# Side-chain replacements in an antibody Fv modelled against a (2Fe-2S)-binding protein

The target was a (2Fe-2S)-binding protein from unclassified Actinomycetota.

Target sequence: MAFVTVGKAEDAPPEGELARFELNGTAIAVANVGGGLHGIADACTHAQCSLSEGDLDGTHVVCACHVGTFDVLTGEVVAAPPRTPASVYAVRIEGDDLQVEM

Starting Fv, numbered sequentially along each chain: VH: DVQLQESGPSLVKPSQTLSLTCSVTGDSLTHRGISWIRKFPGNRLEYMGYVSYSGGTSYNPSLKSRISITRDTSKNQYYLDLNSVTTEDTATYYCANGFLKYWGQGTLVTVSA VL: DIVLTQSPATLSVTPGNSVSLSCRASQSVNRFLHWYQQKSHESPRLLIKFAKTLLSGIPSRFSGSGSGTDFTLSINSVETEDFGMYFCQQMSDSSRTFGGGTKLEIK

The two are predicted to dock like this:
């Protein structure tokens, strides 16, 4: 596994928000929780919706479509309707780059 | 600074399709999904539906047979089509982001013969 | 559809006094209940998300409580800029129903 640049550091989301990044057809939601960046698969595992368009409640991202909830640190389902965990990714800022470990 | 602005006709005849546009400027990376909400005379609010960046939709079941929400991500524009309108569809129409944190100014649409 | 019932419909208060606004859901909405303020000629303003979380920039005199079916918005020491309409909204299902609102007005 290696860190890959998916965007610019300036495009990192502010505290309490998420932003969407895409590399080679893989969409990743990056959440800013307490000043730390955490990556989670952008596709809600229940429906065709984007977790980066949801809202953070602490470490929990709530999907905009169906209120399905995941923990952005672990990818585990916190609330239905989703039944399967989401993939999570380490995120770092390296100089001017926002990088994700893949 | 995220800004949303509704545009479209202010007068629509019964049985026609109401078509509105929401134009979004500012931060396109964090607030891409758009909801439509309307406020009737008498201060009643109704959530109409939502479209995600990827094109997924979620509609209020009460409108599902008449509503279509679409988008053109290259223009940061989002569209509401409401078919077969009646005078009861007269309202101020708002667009907002997915969790309704940022709202447009609203546009009054009157449905009248 | 999940119905939200707000009470009272109108609440008259002298500035400096405290008030509580009620929102009751017809079935559990867990914590997925938001509160909005709408003043005349303005768009709605989100005050509280997830029943209890105050948005940045909203004065600390506002607070939310409750879960499940019974929710309360509290305003301690009401100020003149607080008068207007208050709506609750559930985000538990796709109807995303709003309550009928409470008008907060000067006594």
């Amino acid at each position: 596994m290696a860190f890959v640049t998916v965007g610019k550091a300036e495009d990192a989301p502010p505290e309490g928000e998420l932003a969407r990044f895409e590399l080679n057809g893989t969409a990743i939601a990056v959440a800013n929780v307490g000043g730390g960046l955490h990556g989670i698969a952008d596709a809600c595992t229940h429906a065709q919706c984007s977790l980066s368009e949801g809202d953070l409640d602490g470490t929990h991202v709530v999907c905009a479509c169906h209120v399905g909830t995941f923990d952005v640190l672990t990818g585990e389902v916190v609330a239905a309707p989703p039944r399967t965990p989401a993939s999570v990714y380490a995120v770092r800022i390296e100089g001017d780059d926002l990088q994700v470990e893949m | 600074d995220v800004q949303l602005q509704e545009s479209g006709p202010s007068l629509v005849k019964p049985s026609q399709t109401l078509s509105l546009t929401c134009s979004v400027t500012g931060d396109s990376l964090t607030h891409r999904g758009i909801s439509w909400i309307r406020k009737f005379p008498g201060n009643r609010l109704e959530y109409m539906g939502y479209v995600s960046y990827s094109g997924g939709t979620s509609y209020n079941p009460s409108l599902k047979s008449r509503i279509s929400i679409t988008r053109d991500t290259s223009k940061n524009q989002y569209y509401l089509d409401l078919n077969s309108v009646t005078t009861e569809d007269t309202a101020t129409y708002y667009c907002a982001n997915g969790f309704l944190k940022y709202w447009g100014q609203g546009t009054l649409v009157t449905v009248s013969a | 559809d999940i119905v939200l019932t707000q009470s009272p419909a109108t609440l008259s208060v002298t500035p400096g006094n405290s008030v509580s606004l009620s929102c009751r859901a017809s079935q559990s909405v867990n914590r997925f209940l938001h509160w909005y303020q709408q003043k005349s000629h303005e768009s709605p303003r989100l005050l509280i998300k997830f029943a209890k979380t105050l948005l940045s920039g909203i004065p600390s005199r506002f607070s939310g409580s409750g879960s499940g079916t019974d929710f309360t918005l509290s305003i301690n020491s009401v100020e003149t800029e607080d008068f207007g309409m208050y709506f609750c909204q559930q985000m538990s299902d796709s109807s995303r129903t709003f309550g009928g609102g409470t008008k907060l007005e000067i006594k």

All structures and outcomes were computed, and binding was never measured.

## The light-chain loops

The first candidate carried light S94G, in CDR-L3, where Ser94 had no lasting target contact. The variant was predicted to bind more strongly than the starting design and became the parent for further replacements. Gly94 grazed the target's Cys65, His66 and Val67, and light Met91 gained contact with Val67. Removing the side chain may have let the loop settle closer.

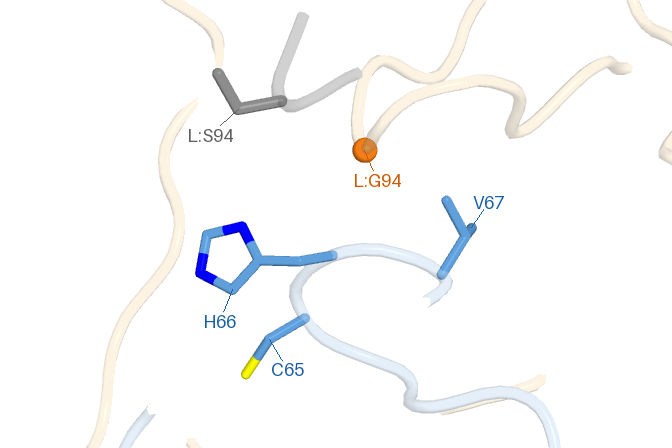
Light S94G near target Cys65, His66 and Val67, with the old side chain gray, the new one orange and target residues blue. Dashes in these pictures mark polar contacts in a single prediction; the discussion ignores those that don't recur across predictions.

Light F32L replaced a CDR-L1 ring that lay against target Val62. Following this change, the modelled complex was less stable, and the parent was retained. Leu32 found no steady contact, and light Met91 lost target Val67. New contacts from heavy Ser52 and Ser58 apparently did not offset the lost hydrophobic packing.

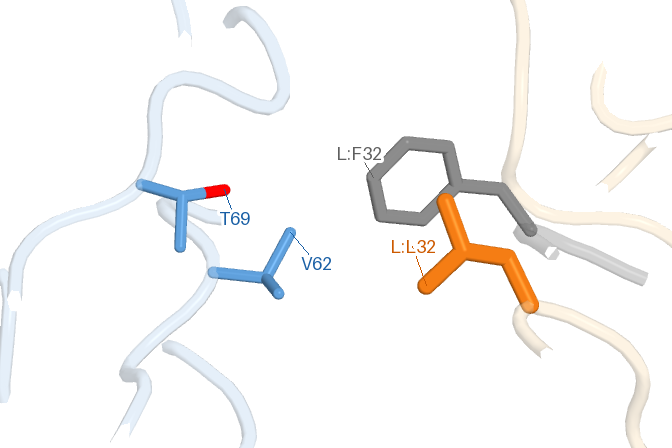
Light F32L with target Val62 and Thr69.

Light F50L + G94K altered Phe50, which covered target Asp55, Asp57 and Val62 from CDR-L2, and the lightly touching Gly94. Against the target, this form was predicted to perform far worse than the parent. It could not be placed reliably, so contacts offered no explanation, and neither replacement could be singled out.

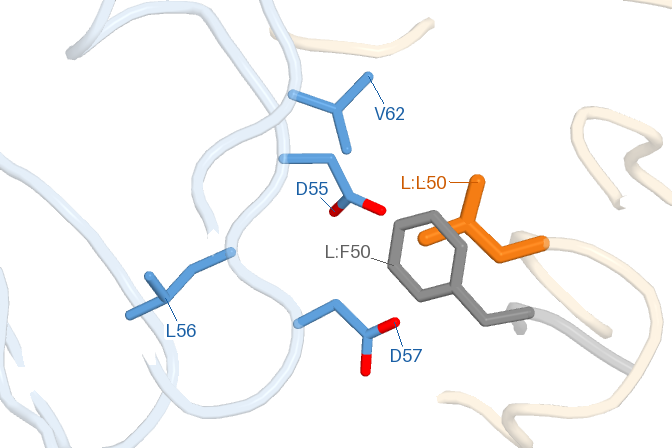
Light F50L with target Asp55, Leu56, Asp57 and Val62.

Heavy L29N + light F50Y changed the same ring together with Leu29 of CDR-H1, which rested on target Asp11 and Phe21 and formed a backbone hydrogen bond with Arg20. The complex was expected to form about as readily as before, and the parent stood. Asn29 kept that bond and traded its packing for a hydrogen bond to the Asp11 backbone. Tyr50 preserved the ring's contacts and hydrogen-bonded to Asp55, although light Phe32 lost Val62. Either aromatic ring seemed acceptable at light 50.

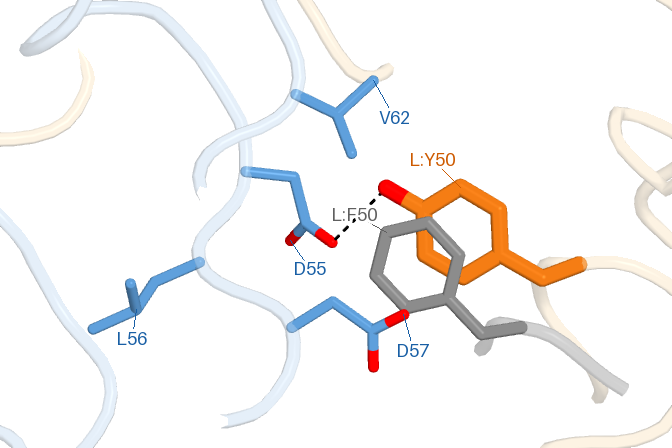
Light F50Y with target Asp55, Leu56, Asp57 and Val62.

## The heavy chain around target Glu53

Heavy Y53R replaced a CDR-H2 tyrosine whose backbone hydrogen-bonded to target Glu53. The mutant was predicted to bind less avidly than the parent and was set aside. Arg53 kept the bond and lay against Glu53 and Arg20 without forming a salt bridge. Repulsion from the positively charged Arg20 was a plausible cost.

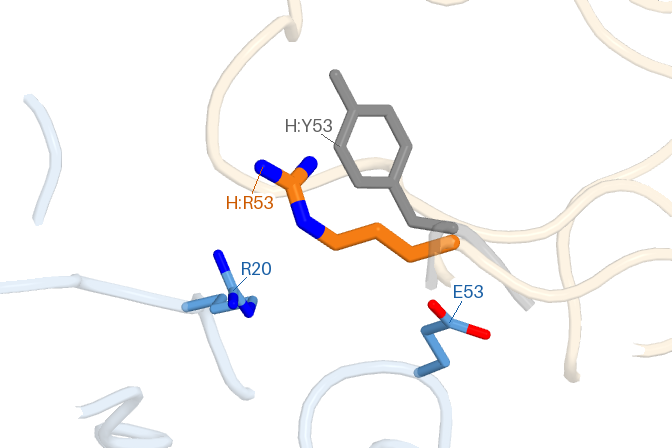
Heavy Y53R with target Arg20 and Glu53.

Heavy G33M + Y53R + F99M combined that replacement with changes to Gly33 of CDR-H1, which only brushed target Glu53, and Phe99 of CDR-H3, which contacted Glu17, Gly54 and Asp55. The resulting Fv was predicted to be a tighter partner and became the parent. Met33 reached Ala64 and Cys65 while its backbone bonded to Glu53, and Met99 lay on Gly54, Asp55 and Ala64. Arg53, still near Arg20, now formed a salt bridge with Glu53.

Heavy Tyr50 lost its contacts with Glu53 and Ala64, whereas light Phe32 gained Val67 and light Met91 gained Ala64. Since Y53R alone had been unfavorable, the benefit probably required one or both methionines, whose flexible nonpolar chains could fit around the small Ala64.

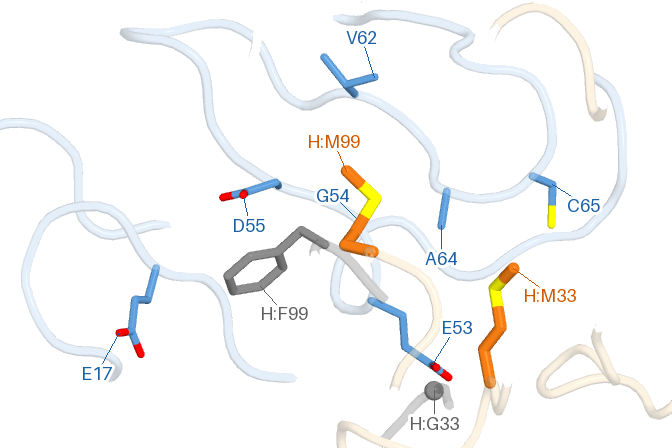
Heavy F99M and G33M with target Glu17, Glu53, Gly54, Asp55, Val62, Ala64 and Cys65.

## The rim and the Cys65–Val67 surface

Light N30S changed a CDR-L1 asparagine with no persistent target contact. The variant was expected to bind on a par with the parent and was not adopted. Ser30 was equally uninvolved, consistent with a position outside the interface.

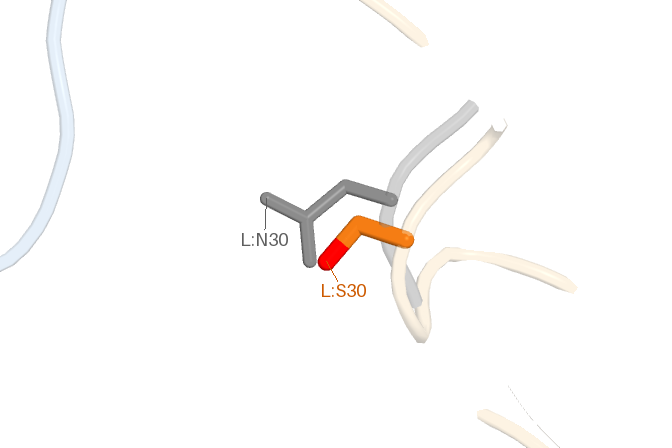
Light N30S, with no target residue close enough to be drawn.

Light G94F put a ring in place of the glycine that skimmed target Cys65 and His66. The predicted complex was less stable, so glycine stayed. Phe94 made no steady contact, light Met91 lost Ala64 and Val67, and heavy Arg53 lost its salt bridge. Although light Arg96 gained a bond to the Cys65 backbone, the added bulk appeared to disturb the loop's fit.

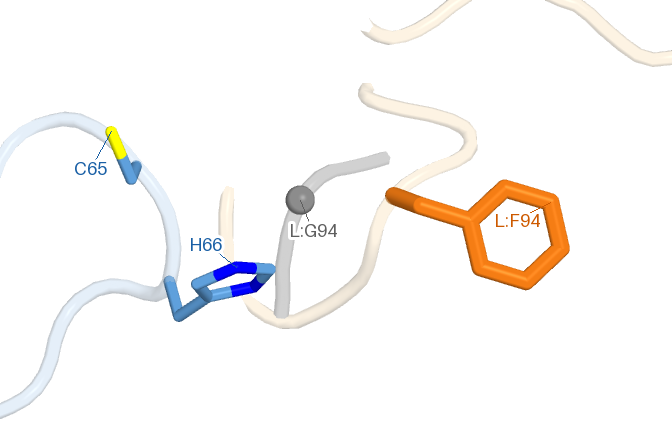
Light G94F with target Cys65 and His66.

Heavy S52E + light F32L changed Ser52 of CDR-H2, which lacked a stable contact, and Phe32, which now touched target Val62 and Val67. This form was predicted to outperform the parent and succeeded it. Glu52 lay against Cys49 and Cys65, and Leu32 retained only Val67. The salt bridge with target Glu53 passed from heavy Arg53 to heavy Arg32, and heavy Met33 also packed against Glu53. The reach of glutamate may have helped, since F32L alone had been unfavorable, but that comparison involved an earlier parent.

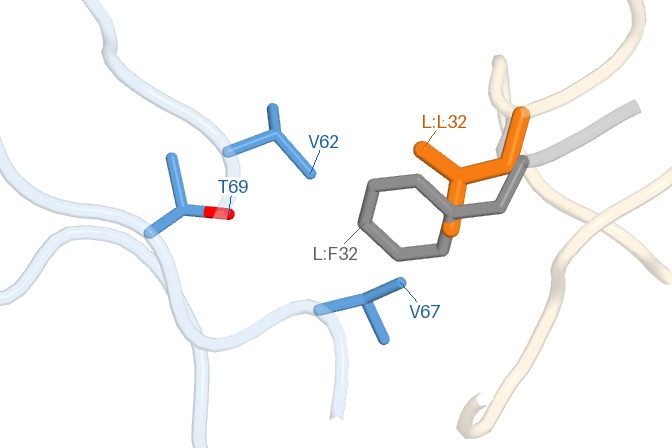
Light F32L with target Val62, Val67 and Thr69.

## The Ala64 patch and its neighbors

Heavy R53Y + light M91F + S95P altered Arg53, lying on target Arg20 and Ser50; Met91 of CDR-L3, lying on Ala64 and Val67; and Ser95, which had no regular contact. The complex was predicted to form less readily, and the parent was kept. Tyr53 preserved the packing without the charge repulsion, and Pro95 stayed off the target, but Phe91 held only Val67. Losing Ala64, or stiffening the loop with proline, may have outweighed any electrostatic relief.

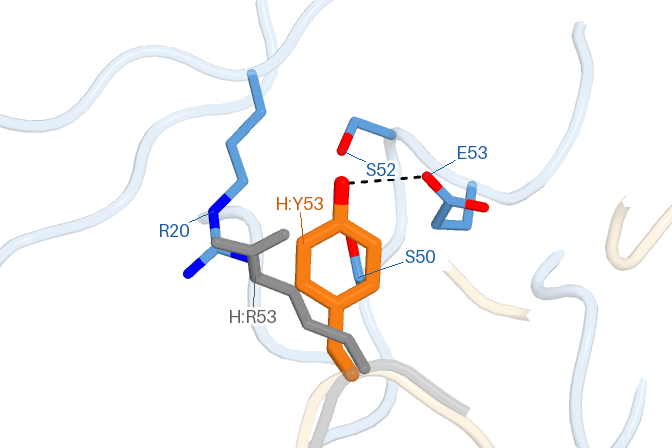
Heavy R53Y with target Arg20, Ser50, Ser52 and Glu53.

Light K49H + M91N replaced the framework lysine that packed and formed a salt bridge with target Asp55, along with the methionine on Ala64 and Val67. The mutant was expected to bind far less avidly and was discarded. His49 offered only a hydrogen bond to Asp55, and Asn91 scarcely reached Val67. The shorter, largely uncharged side chains probably gave up both an ion pair and nonpolar burial.

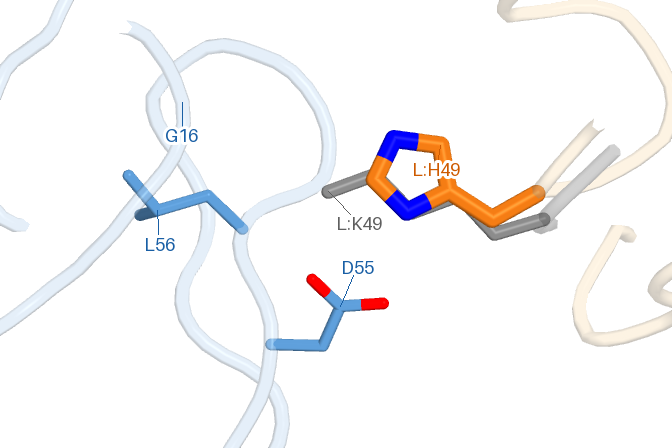
Light K49H with target Gly16, Asp55 and Leu56.

Heavy M99V + light M91E + R96H changed three residues converging on target Ala64: both methionines packed against it, and Arg96 of CDR-L3 hydrogen-bonded to its backbone. This Fv was predicted to be a looser partner, leaving the parent in place. Val99 kept Gly54 and Asp55, Glu91 kept Val67, and His96 only grazed Ala64. Uncovering Ala64 was a likely cause, as was bringing a carboxylate against Val67.

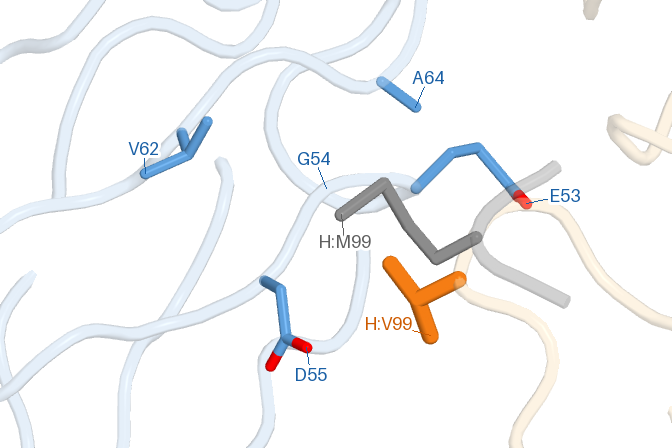
Heavy M99V with target Glu53, Gly54, Asp55, Val62 and Ala64.

Heavy M33Q + M99F + light S92D altered Met33, on target Glu53, Ala64 and Cys65; Met99, on Gly54, Asp55 and Ala64; and Ser92, which had no settled contact. Predicted binding was weaker than that of the parent, which was retained. Gln33 lost Cys65 but bonded to the Ala64 backbone, Phe99 added Val62, and Asp92 brushed Val67. Heavy Arg53 regained its salt bridge, and light Asp93 reached His66. These mostly added contacts did not explain the decline, although burying more polar groups may have carried a cost.

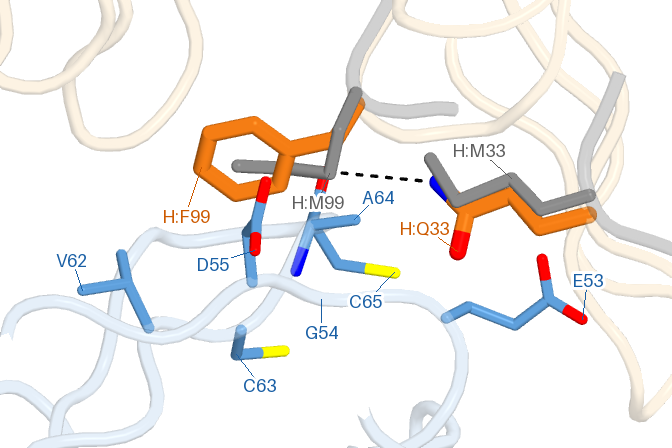
Heavy M99F and M33Q with target Glu53, Gly54, Asp55, Val62, Cys63, Ala64 and Cys65.

Heavy M33S + light M91F + G94S changed the methionines that together covered target Glu53, Ala64, Cys65 and Val67, and the glycine bordering Cys65 through Val67. The modelled complex was far less stable and was not pursued. The Fv shifted on the target: Ser33 hydrogen-bonded to Glu53 but left Ala64 and Cys65, Phe91 hardly met Val67, and Ser94 had no steady contact. The Glu53 salt bridge returned from heavy Arg32 to Arg53. New polar bonds seemingly could not substitute for the methionine packing.

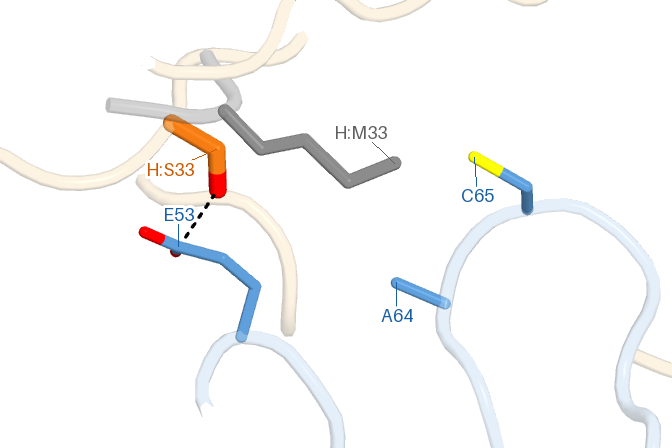
Heavy M33S with target Glu53, Ala64 and Cys65.

## The acidic stretch from Glu53 to Asp57

Heavy R32F + light F50L replaced the arginine paired with target Glu53 and the ring spanning Asp55, Leu56, Asp57 and Val62. This form was predicted to perform far worse, and the parent remained. Heavy Phe32 made only glancing contact with Glu53, whose salt bridge moved to heavy Arg53. Leu50 kept only Asp57, and light Lys49 lost its packing on Asp55. Both candidates containing F50L fared very poorly, suggesting that this strand needed a broad ring, although the replacement was never isolated.

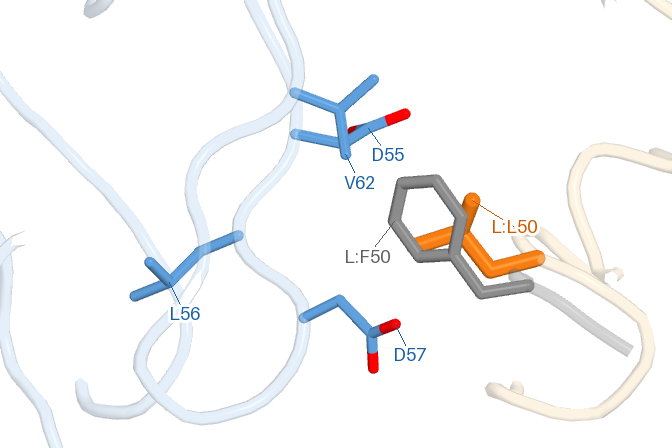
Light F50L with target Asp55, Leu56, Asp57 and Val62.

## What the predictions favored

The best design carried heavy G33M + S52E + Y53R + F99M and light F32L + S94G. It was predicted to bind far better than the starting Fv, with a confidently modelled interface.

Its sequence was: VH: DVQLQESGPSLVKPSQTLSLTCSVTGDSLTHRMISWIRKFPGNRLEYMGYVERSGGTSYNPSLKSRISITRDTSKNQYYLDLNSVTTEDTATYYCANGMLKYWGQGTLVTVSA VL: DIVLTQSPATLSVTPGNSVSLSCRASQSVNRLLHWYQQKSHESPRLLIKFAKTLLSGIPSRFSGSGSGTDFTLSINSVETEDFGMYFCQQMSDGSRTFGGGTKLEIK

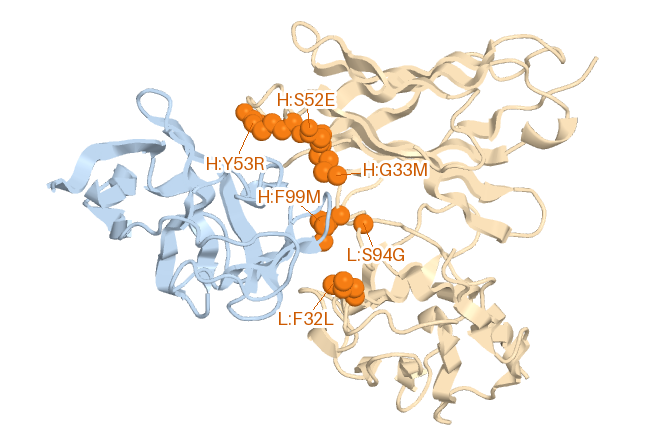
The whole final complex, with the target pale blue, the binder pale orange and side chains differing from the start as orange spheres.

The predictions favored a nonpolar center flanked by positive charges, although most evidence came from combined replacements. Long, flexible methionines at heavy 33, heavy 99 and light 91 surrounded target Ala64, while light Arg96 bonded to its backbone. Heavy Tyr50 and Glu52 covered Cys65, and light Leu32 met Val67. Around this center, heavy Arg32, heavy Lys101, light Lys49 and light Arg31 paired with target Glu53, Glu17, Asp55 and Asp57, respectively. An aromatic ring was preferred at light 50, and glycine at light 94.

The changes to avoid were bulk at light 94, leucine at light 50, short or polar substitutes for the central methionines, and loss of the positive charge at light 49 or heavy 32. Heavy Y53R and light F32L were each unfavorable alone and entered the best design only alongside other replacements.